Mutating an antibody Fv against a Listeria helix-turn-helix protein

The target is a helix-turn-helix domain-containing protein from Listeria: MPAVLVKEKISTVIEKKGLKKKYVANKLGITPETFGRKLNKPNTFSAMQIASLVEVLGVPIEALDFEVKNF

The starting Fv, numbered sequentially along each chain: VH: EVKLEESGGGLVQAGGSMKLSCVASGFDLSKFYMNWVRQSPEKGLEWVAEIDNSDLDYATHYAESVKGRFSISRDDSRSTVYLQMNNLRAEDTGIYYCTRSGYDDDTETYYWGQGTSVTVSS VL: DIVLTQSPASLAVSPGQRATISCRPSESLPSGGSQFFNWFQQKPGQPPKLLIYAASKLQSGVPARFTGSGSGTDFSLNIHPMEEDDIAMYFCQQDPYYPATFGGGTKLEIK

Modelled complex:
Amino acid sequence: MPAVLVKEKISTVIEKKGLKKKYVANKLGITPETFGRKLNKPNTFSAMQIASLVEVLGVPIEALDFEVKNF
Amino acid sequence: EVKLEESGGGLVQAGGSMKLSCVASGFDLSKFYMNWVRQSPEKGLEWVAEIDNSDLDYATHYAESVKGRFSISRDDSRSTVYLQMNNLRAEDTGIYYCTRSGYDDDTETYYWGQGTSVTVSS
Amino acid sequence: DIVLTQSPASLAVSPGQRATISCRPSESLPSGGSQFFNWFQQKPGQPPKLLIYAASKLQSGVPARFTGSGSGTDFSLNIHPMEEDDIAMYFCQQDPYYPATFGGGTKLEIK
């Protein structure tokens, strides 16, 4: 059977890795406040920020959910 | 000059409660994440709790060994961090340090207070 | 939790010689860009004091004879030349992960 990648929220992946959000924000070159806002609107991450995020989390980009829930 | 001054330690019976205070001076507490770290001969240096500032909605984090028993809080208007410790155990005995960590400072600096001694008798 | 294994537990070094302290995390620490790995010095009756941050950056006011290096699973603190003022306990720390963890310490003495 082919492997199915289940996308997860960025915040969930950070929590599972045990990483501090403030550390991840530092690696992206943004403040913790800005990082918090982008976690709520993941489509606002720049390409460079996404590259840094993938690198620091050590997961393929396909494992991360960048969708915004509009309610 | 950056200073962190802990107080509130002492002798307490197992099962008891104690509240530690850490008064900060020489910097704007509201810009920093604050921690408690304890030290004992048996376990060495051990991180206990962290409280974020408003940038991360004052989120709190705890070592597994203290979850549900300890509560960290802050009052930025009084430049003070607190650690409420409940249901104390002998293994909570140690010197408790208030520490400042900063990820947003150009010169990443980790500052420690002088510590306050906590002894839990059984 | 990430266990930091420091070695040696105790080290005696003649003045003017080199002291080297090793710290090995149980898991590879993230290494892209700045590293959140610190070295602390603790003298008797005092709190720890930051020496090295970001694995290799010297804290303000710390003598240049202290050098930090390493990444991933292998970090070291080097003191050269060794001076009497350097008699202390030394601790490594990883900070990017919850819980933040410390090495068991290295007692450094004059031989």

Every structure here is predicted, and each effect reflects a computed assessment of the interface rather than a measurement.

Step 1. Problem: What do VL Pro30Leu, Gly32Gln and Asp95Glu do to the starting baseline? Solution: The variant ranks lower. In CDR-L3, VL Glu95 keeps a backbone hydrogen bond to the target's Lys20 but loses the salt bridge, perhaps because the longer side chain misplaces its charge. In CDR-L1, Leu30 only grazes target Tyr23, where proline rested snugly, and Gln32 trades a hydrogen bond to target Lys27 for simple contact.

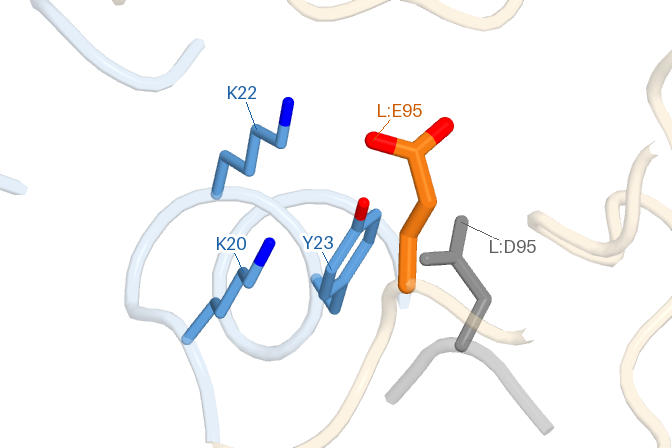
VL Asp95Glu beside target Lys20, Lys22 and Tyr23, with the old side chain gray, the new one orange and the target blue. Only one of the repeated predictions is pictured each time, with dashes for its possible hydrogen bonds; some don't hold up in repeat predictions, and the text doesn't count them.

Step 2. Problem: How do VH Tyr33Met and VL Tyr98His fare? Solution: They are predicted to be damaging. In CDR-H1, Tyr33 lay against the target's Lys22 and Pro32, while methionine finds no stable partner. VL His98 keeps the backbone bond to target Gly18 but lets go of Leu19. Target Lys22 switches its salt bridge from VH Glu50 to VL Asp95, and CDR-H2 leaves target Pro32.

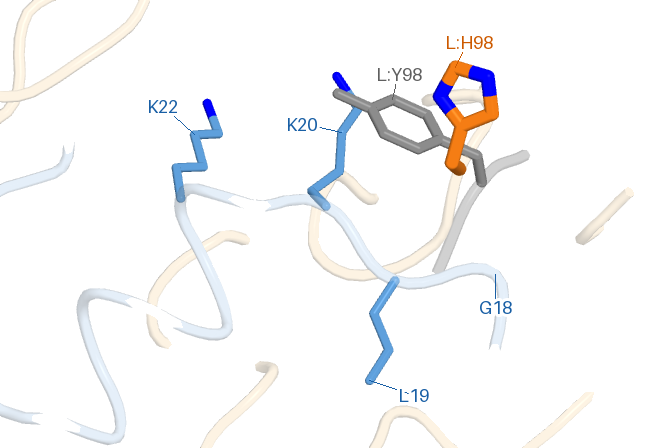
VL Tyr98His with target Gly18, Leu19, Lys20 and Lys22.

Step 3. Problem: What happens with VL Phe36Tyr and Pro96Asp? Solution: The design ranks far lower and cannot be placed reliably on the target. Both original residues rest against the target's Tyr23, and VL Pro96 also forms a backbone bond with target Lys20. An added hydroxyl and charge may suit this aromatic contact poorly.

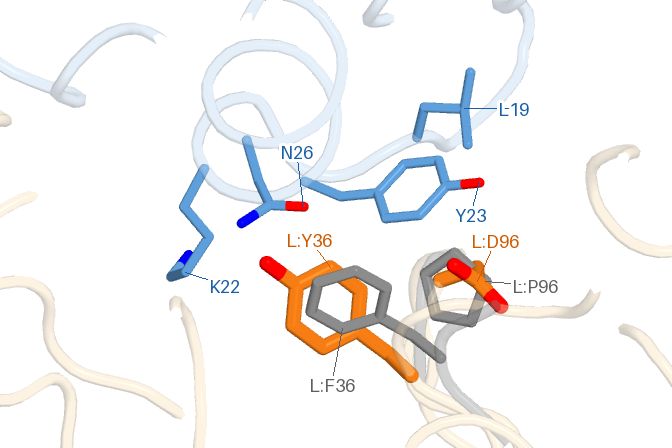
VL Phe36Tyr and Pro96Asp, laid onto the earlier pose, with target Leu19, Lys22, Tyr23 and Asn26.

Step 4. Problem: What about VH Asp104Met with VL Pro96Trp? Solution: The pair is predicted to be severely damaging, leaving the binding mode uncertain. Asp104, in CDR-H3, had no lasting contact, so suspicion falls on VL 96. Proline's compact ring restrains the backbone, which may help position the loop against target Lys20.

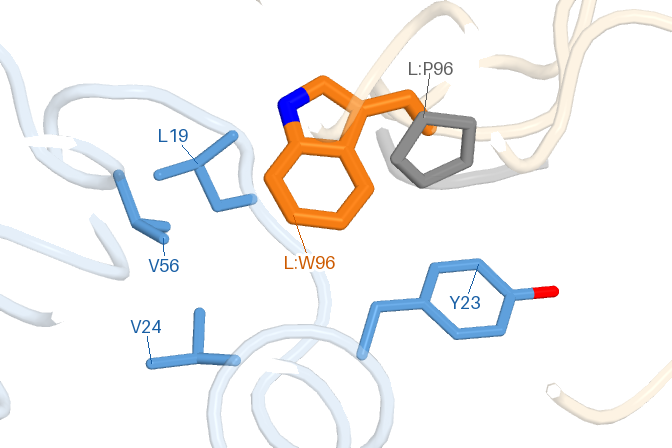
VL Pro96Trp with target Leu19, Tyr23, Val24 and Val56.

Step 5. Problem: What follows from VH Tyr103Arg plus VL Ser31Gln and Tyr97Leu? Solution: This variant ranks higher and becomes the baseline. VL Gln31 gains a backbone hydrogen bond with target Tyr23 that serine lacked. VL Leu97 sits more lightly on target Gly18 and Leu19 than tyrosine did, and VH 103 has no steady contact before or after. The pose shifts: VH Asp52 pairs with target Lys21, target Lys22 passes from VH Glu50 to VL Asp95, and CDR-H2 releases target Pro32. No single mutation can be credited.

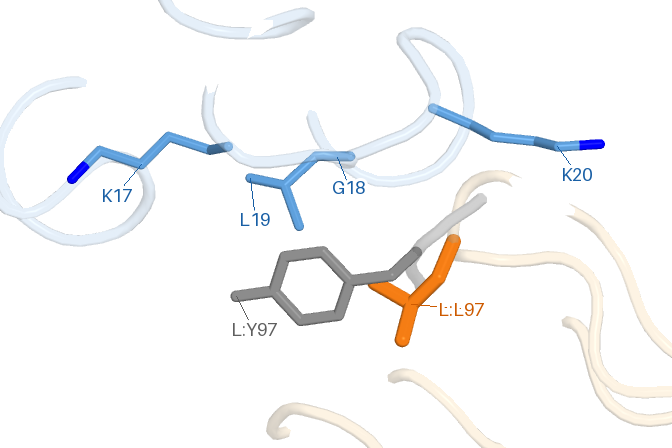
VL Tyr97Leu with target Lys17, Gly18, Leu19 and Lys20.

Step 6. Problem: Where do VH Glu50Phe and VL Asp95Glu leave the design? Solution: Far lower in rank, without a dependable pose. Both original acids form salt bridges with the target's Lys20, and VL Asp95 also pairs with target Lys22. Removing one charge and moving the other probably upsets this arrangement.

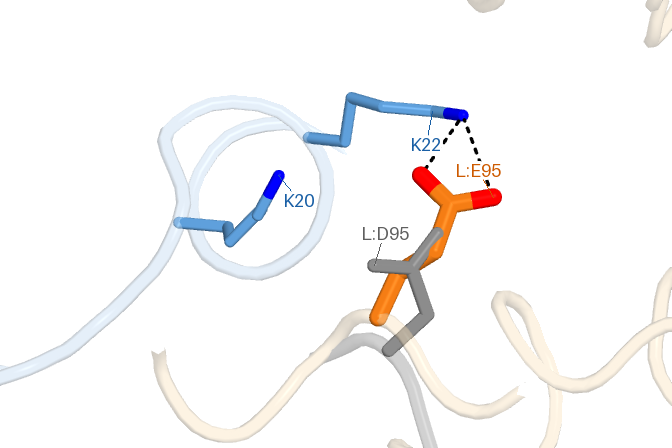
VL Asp95Glu with target Lys20 and Lys22.

Step 7. Problem: How do VH Asp57Glu and Ser101Lys perform with VL Phe36Lys? Solution: They are predicted to be highly damaging, and the complex becomes uncertain. VL Phe36 lay against target Lys22, Tyr23 and Asn26, while VH Asp57 and Ser101 only brushed target Asn40 and Lys22, respectively. New lysines near the target's Lys22 plausibly repel it.

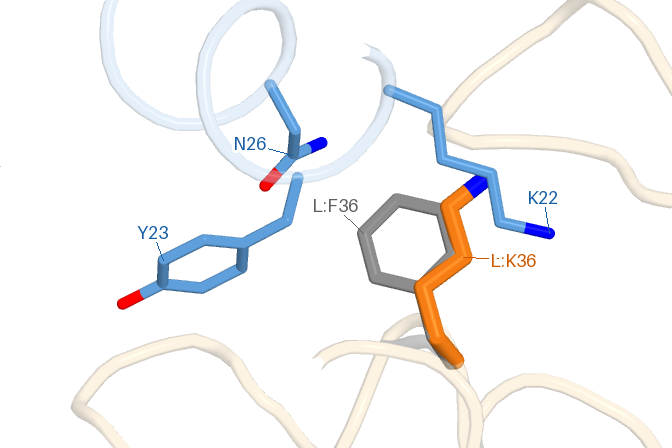
VL Phe36Lys, laid onto the earlier pose, with target Lys22, Tyr23 and Asn26.

Step 8. Problem: What is the effect of VH Tyr33Phe with VL Asp95Thr and Pro96Val? Solution: The ranking falls steeply, and no trustworthy pose emerges. The VH change removes only a hydroxyl from a ring touching target Lys22. The likelier costs are in VL, where threonine cannot form salt bridges with the target's lysines and valine lacks proline's backbone restraint.

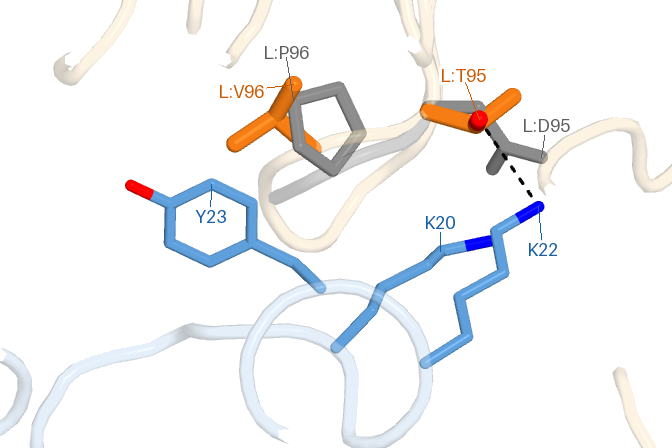
VL Pro96Val and Asp95Thr with target Lys20, Lys22 and Tyr23.

Step 9. Problem: What comes of VH Tyr33Gln, VH Asp52Ser and VL Pro96Arg? Solution: The trio ranks much lower, with its placement unresolved. It removes the ring against target Lys22 and the acid paired with target Lys21, and puts a positive charge near target Lys20. Any of these could contribute.

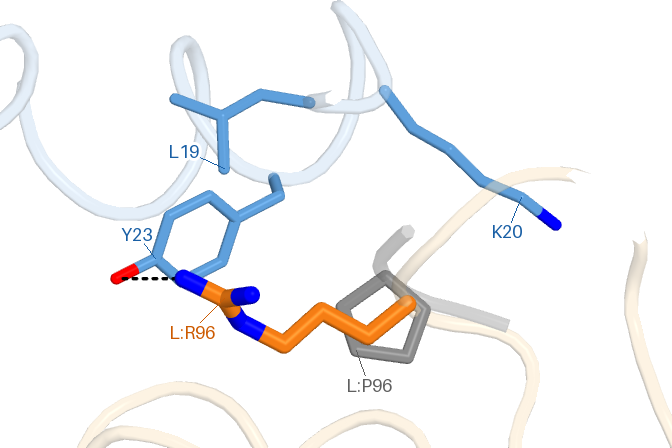
VL Pro96Arg with target Leu19, Lys20 and Tyr23.

Step 10. Problem: And VH Tyr33Thr with VL Gly32Arg and Tyr98Asp? Solution: Heavy damage is predicted, and the Fv finds no convincing position. Both tyrosines offered broad surfaces, VH 33 to target Lys22 and VL 98 to target Leu19 and Lys20, which short polar residues may not replace. Arginine also adds bulk where glycine skimmed target Tyr23.

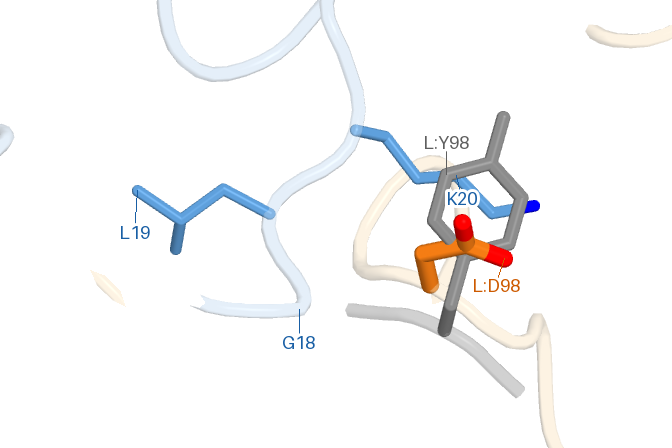
VL Tyr98Asp, laid onto the earlier pose, with target Gly18, Leu19 and Lys20.

Step 11. Problem: How do VH Tyr33Met and VL Tyr98His fare on the current baseline? Solution: They are predicted to be advantageous and are carried forward. VL His98 keeps the backbone bond to target Gly18 and nestles against Gly18 and Lys20. VH Met33 leaves target Lys22 and just reaches Pro32, while VH Asp55 gains a salt bridge with target Arg37. This pair ranked lower in step 2, so its effect depends on the background, perhaps because step 5 had already shifted the pose.

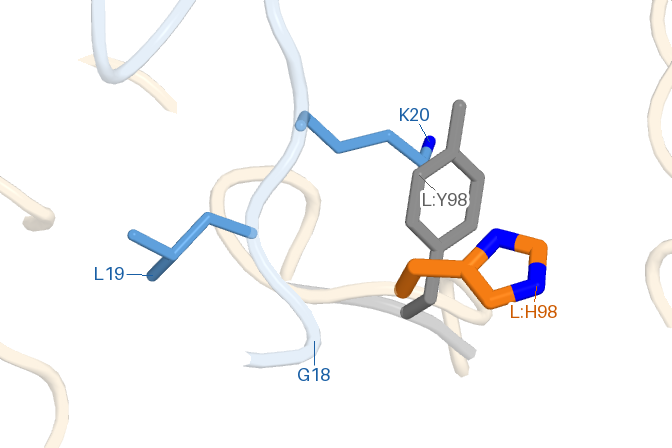
VL Tyr98His with target Gly18, Leu19 and Lys20.

Step 12. Problem: What do VL Phe36Leu and Leu97Asn bring? Solution: A far lower rank and an unreliable pose. VL Leu97 only grazed the target's Gly18 to Lys20 loop, whereas VL Phe36 spanned target Lys22, Tyr23 and Asn26. Leucine preserves hydrophobicity at VL 36, but a flat ring may be what fits.

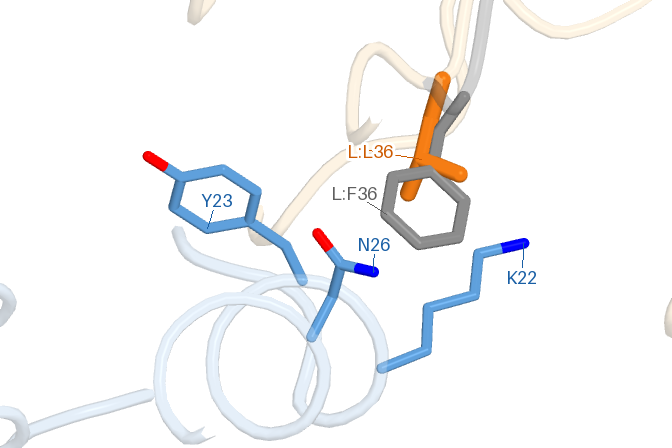
VL Phe36Leu, laid onto the earlier pose, with target Lys22, Tyr23 and Asn26.

Step 13. Problem: How does the design respond to VH Asp55Tyr with VL Pro96Trp and Leu97Tyr? Solution: It ranks far lower, and its docking is left in doubt. VH Tyr55 cannot form the salt bridge with target Arg37, and the large rings in CDR-L3 may disturb that loop's backbone bonding to target Lys20.

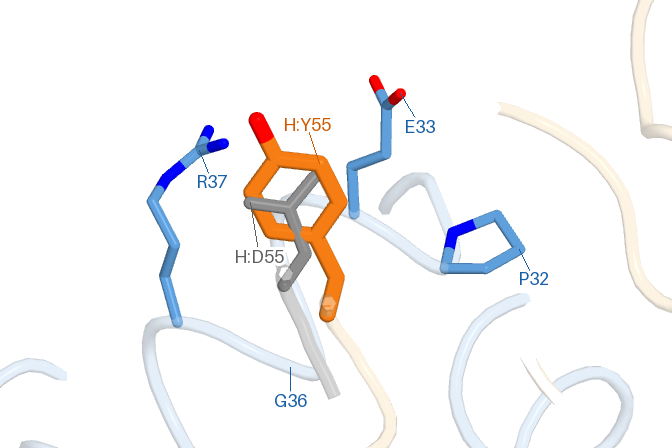
VH Asp55Tyr with target Pro32, Glu33, Gly36 and Arg37.

Step 14. Problem: What results from VH Leu56Thr and VL Leu97Tyr? Solution: They are predicted to be strongly damaging. VH Leu56 lay against target Lys21 and Gly36, contacts the shorter threonine loses. VL Tyr97 regains close contact with target Leu19, but the salt bridges from VH Glu50 and Asp55 disappear. Leucine's nonpolar reach may help seat CDR-H2.

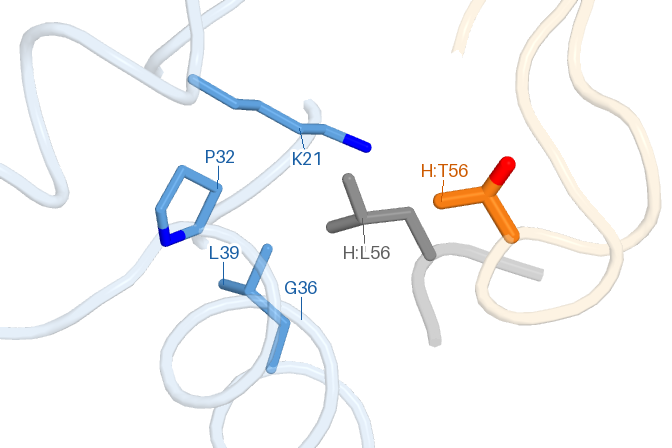
VH Leu56Thr with target Lys21, Pro32, Gly36 and Leu39.

Step 15. Problem: What about VH Glu50Thr with VL His98Tyr? Solution: This pair ranks much lower. VH Thr50 loses the salt bridge with target Lys20, while VL Tyr98 retains the backbone bond to target Gly18. VH Asp55 also leaves target Arg37 and sits near the like-charged target Glu33. Lost charge pairing is a plausible cause.

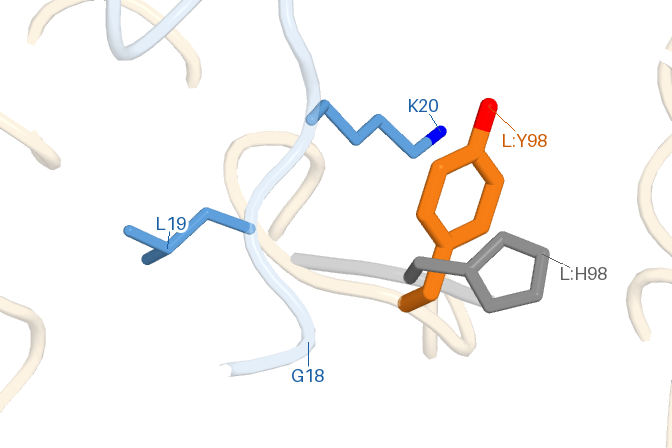
VL His98Tyr with target Gly18, Leu19 and Lys20.

Step 16. Problem: How do VH Glu50Phe and Asp55Asn compare with the baseline? Solution: They rank far lower. Neutralizing these acids removes their salt bridges with target Lys20 and Arg37, and VH Asp52 loses target Lys21 too. CDR-H3 picks up contacts with target Lys22 and Pro32, apparently too little to compensate, while its Asp104 approaches the like-charged target Glu33.

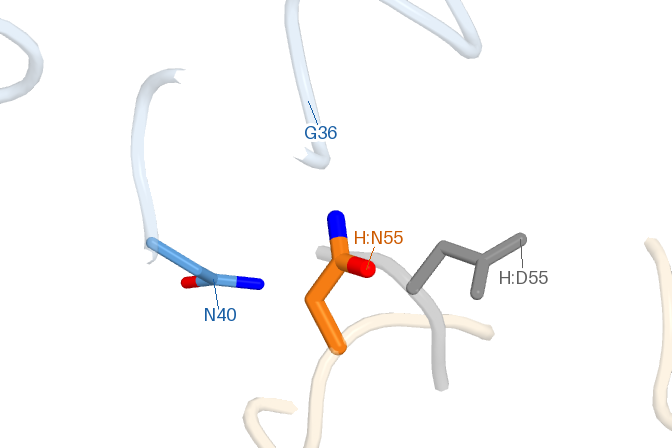
VH Asp55Asn, with the old binder laid onto the new pose, beside target Gly36 and Asn40.

Step 17. Problem: What do VH Lys31Tyr, VH Asp57Glu and VL Asp95Asn do? Solution: They are predicted to be very damaging. VH 31 and 57 remain marginal, brushing target Glu33 and Asn40 as before. VL Asn95 hydrogen-bonds to target Lys20 but loses the salt bridges to Lys20 and Lys22, suggesting that aspartate's charge matters beyond its shape.

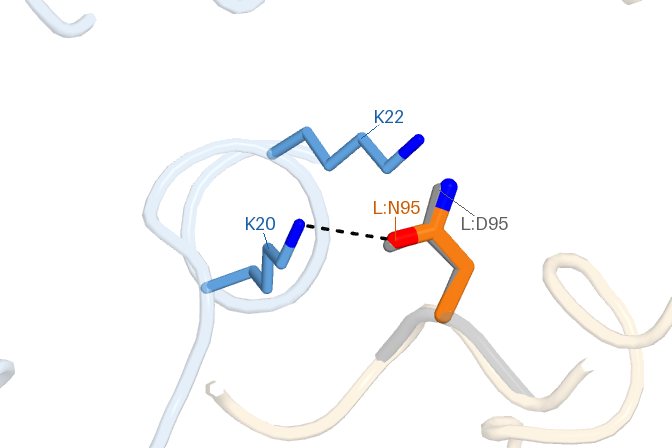
VL Asp95Asn with target Lys20 and Lys22.

The best design comes from step 11, carrying VH Tyr33Met and Tyr103Arg with VL Ser31Gln, Tyr97Leu and Tyr98His. It ranks far higher than the start, and its interface is predicted with moderate confidence.

The final sequences: VH: EVKLEESGGGLVQAGGSMKLSCVASGFDLSKFMMNWVRQSPEKGLEWVAEIDNSDLDYATHYAESVKGRFSISRDDSRSTVYLQMNNLRAEDTGIYYCTRSGRDDDTETYYWGQGTSVTVSS VL: DIVLTQSPASLAVSPGQRATISCRPSESLPQGGSQFFNWFQQKPGQPPKLLIYAASKLQSGVPARFTGSGSGTDFSLNIHPMEEDDIAMYFCQQDPLHPATFGGGTKLEIK

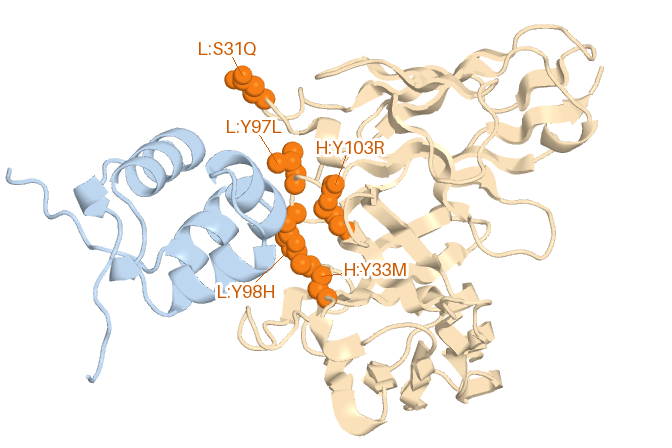
The final complex, with the target pale blue, the binder pale orange and side chains that differ from the start as orange spheres.

For this target, the predictions favor acids facing its basic residues: VH Glu50 for target Lys20, VH Asp52 for Lys21, VH Asp55 for Arg37, and VL Asp95 for Lys20 and Lys22. They also favor nonpolar contacts, with VL Pro30, Phe36 and Pro96 around target Tyr23, and VH Leu56 against target Lys21 and Gly36. Backbone hydrogen bonds complete the interface, linking VL Gln31, Pro96 and His98 to target Tyr23, Lys20 and Gly18, respectively.

The predictions discourage neutralizing those acids, lengthening VL Asp95, adding positive charge near the target's lysines, and replacing VL Phe36 or Pro96. Because mutations always came in groups, these preferences are inferences, and a combination that ranks lower on one baseline can rank higher on another.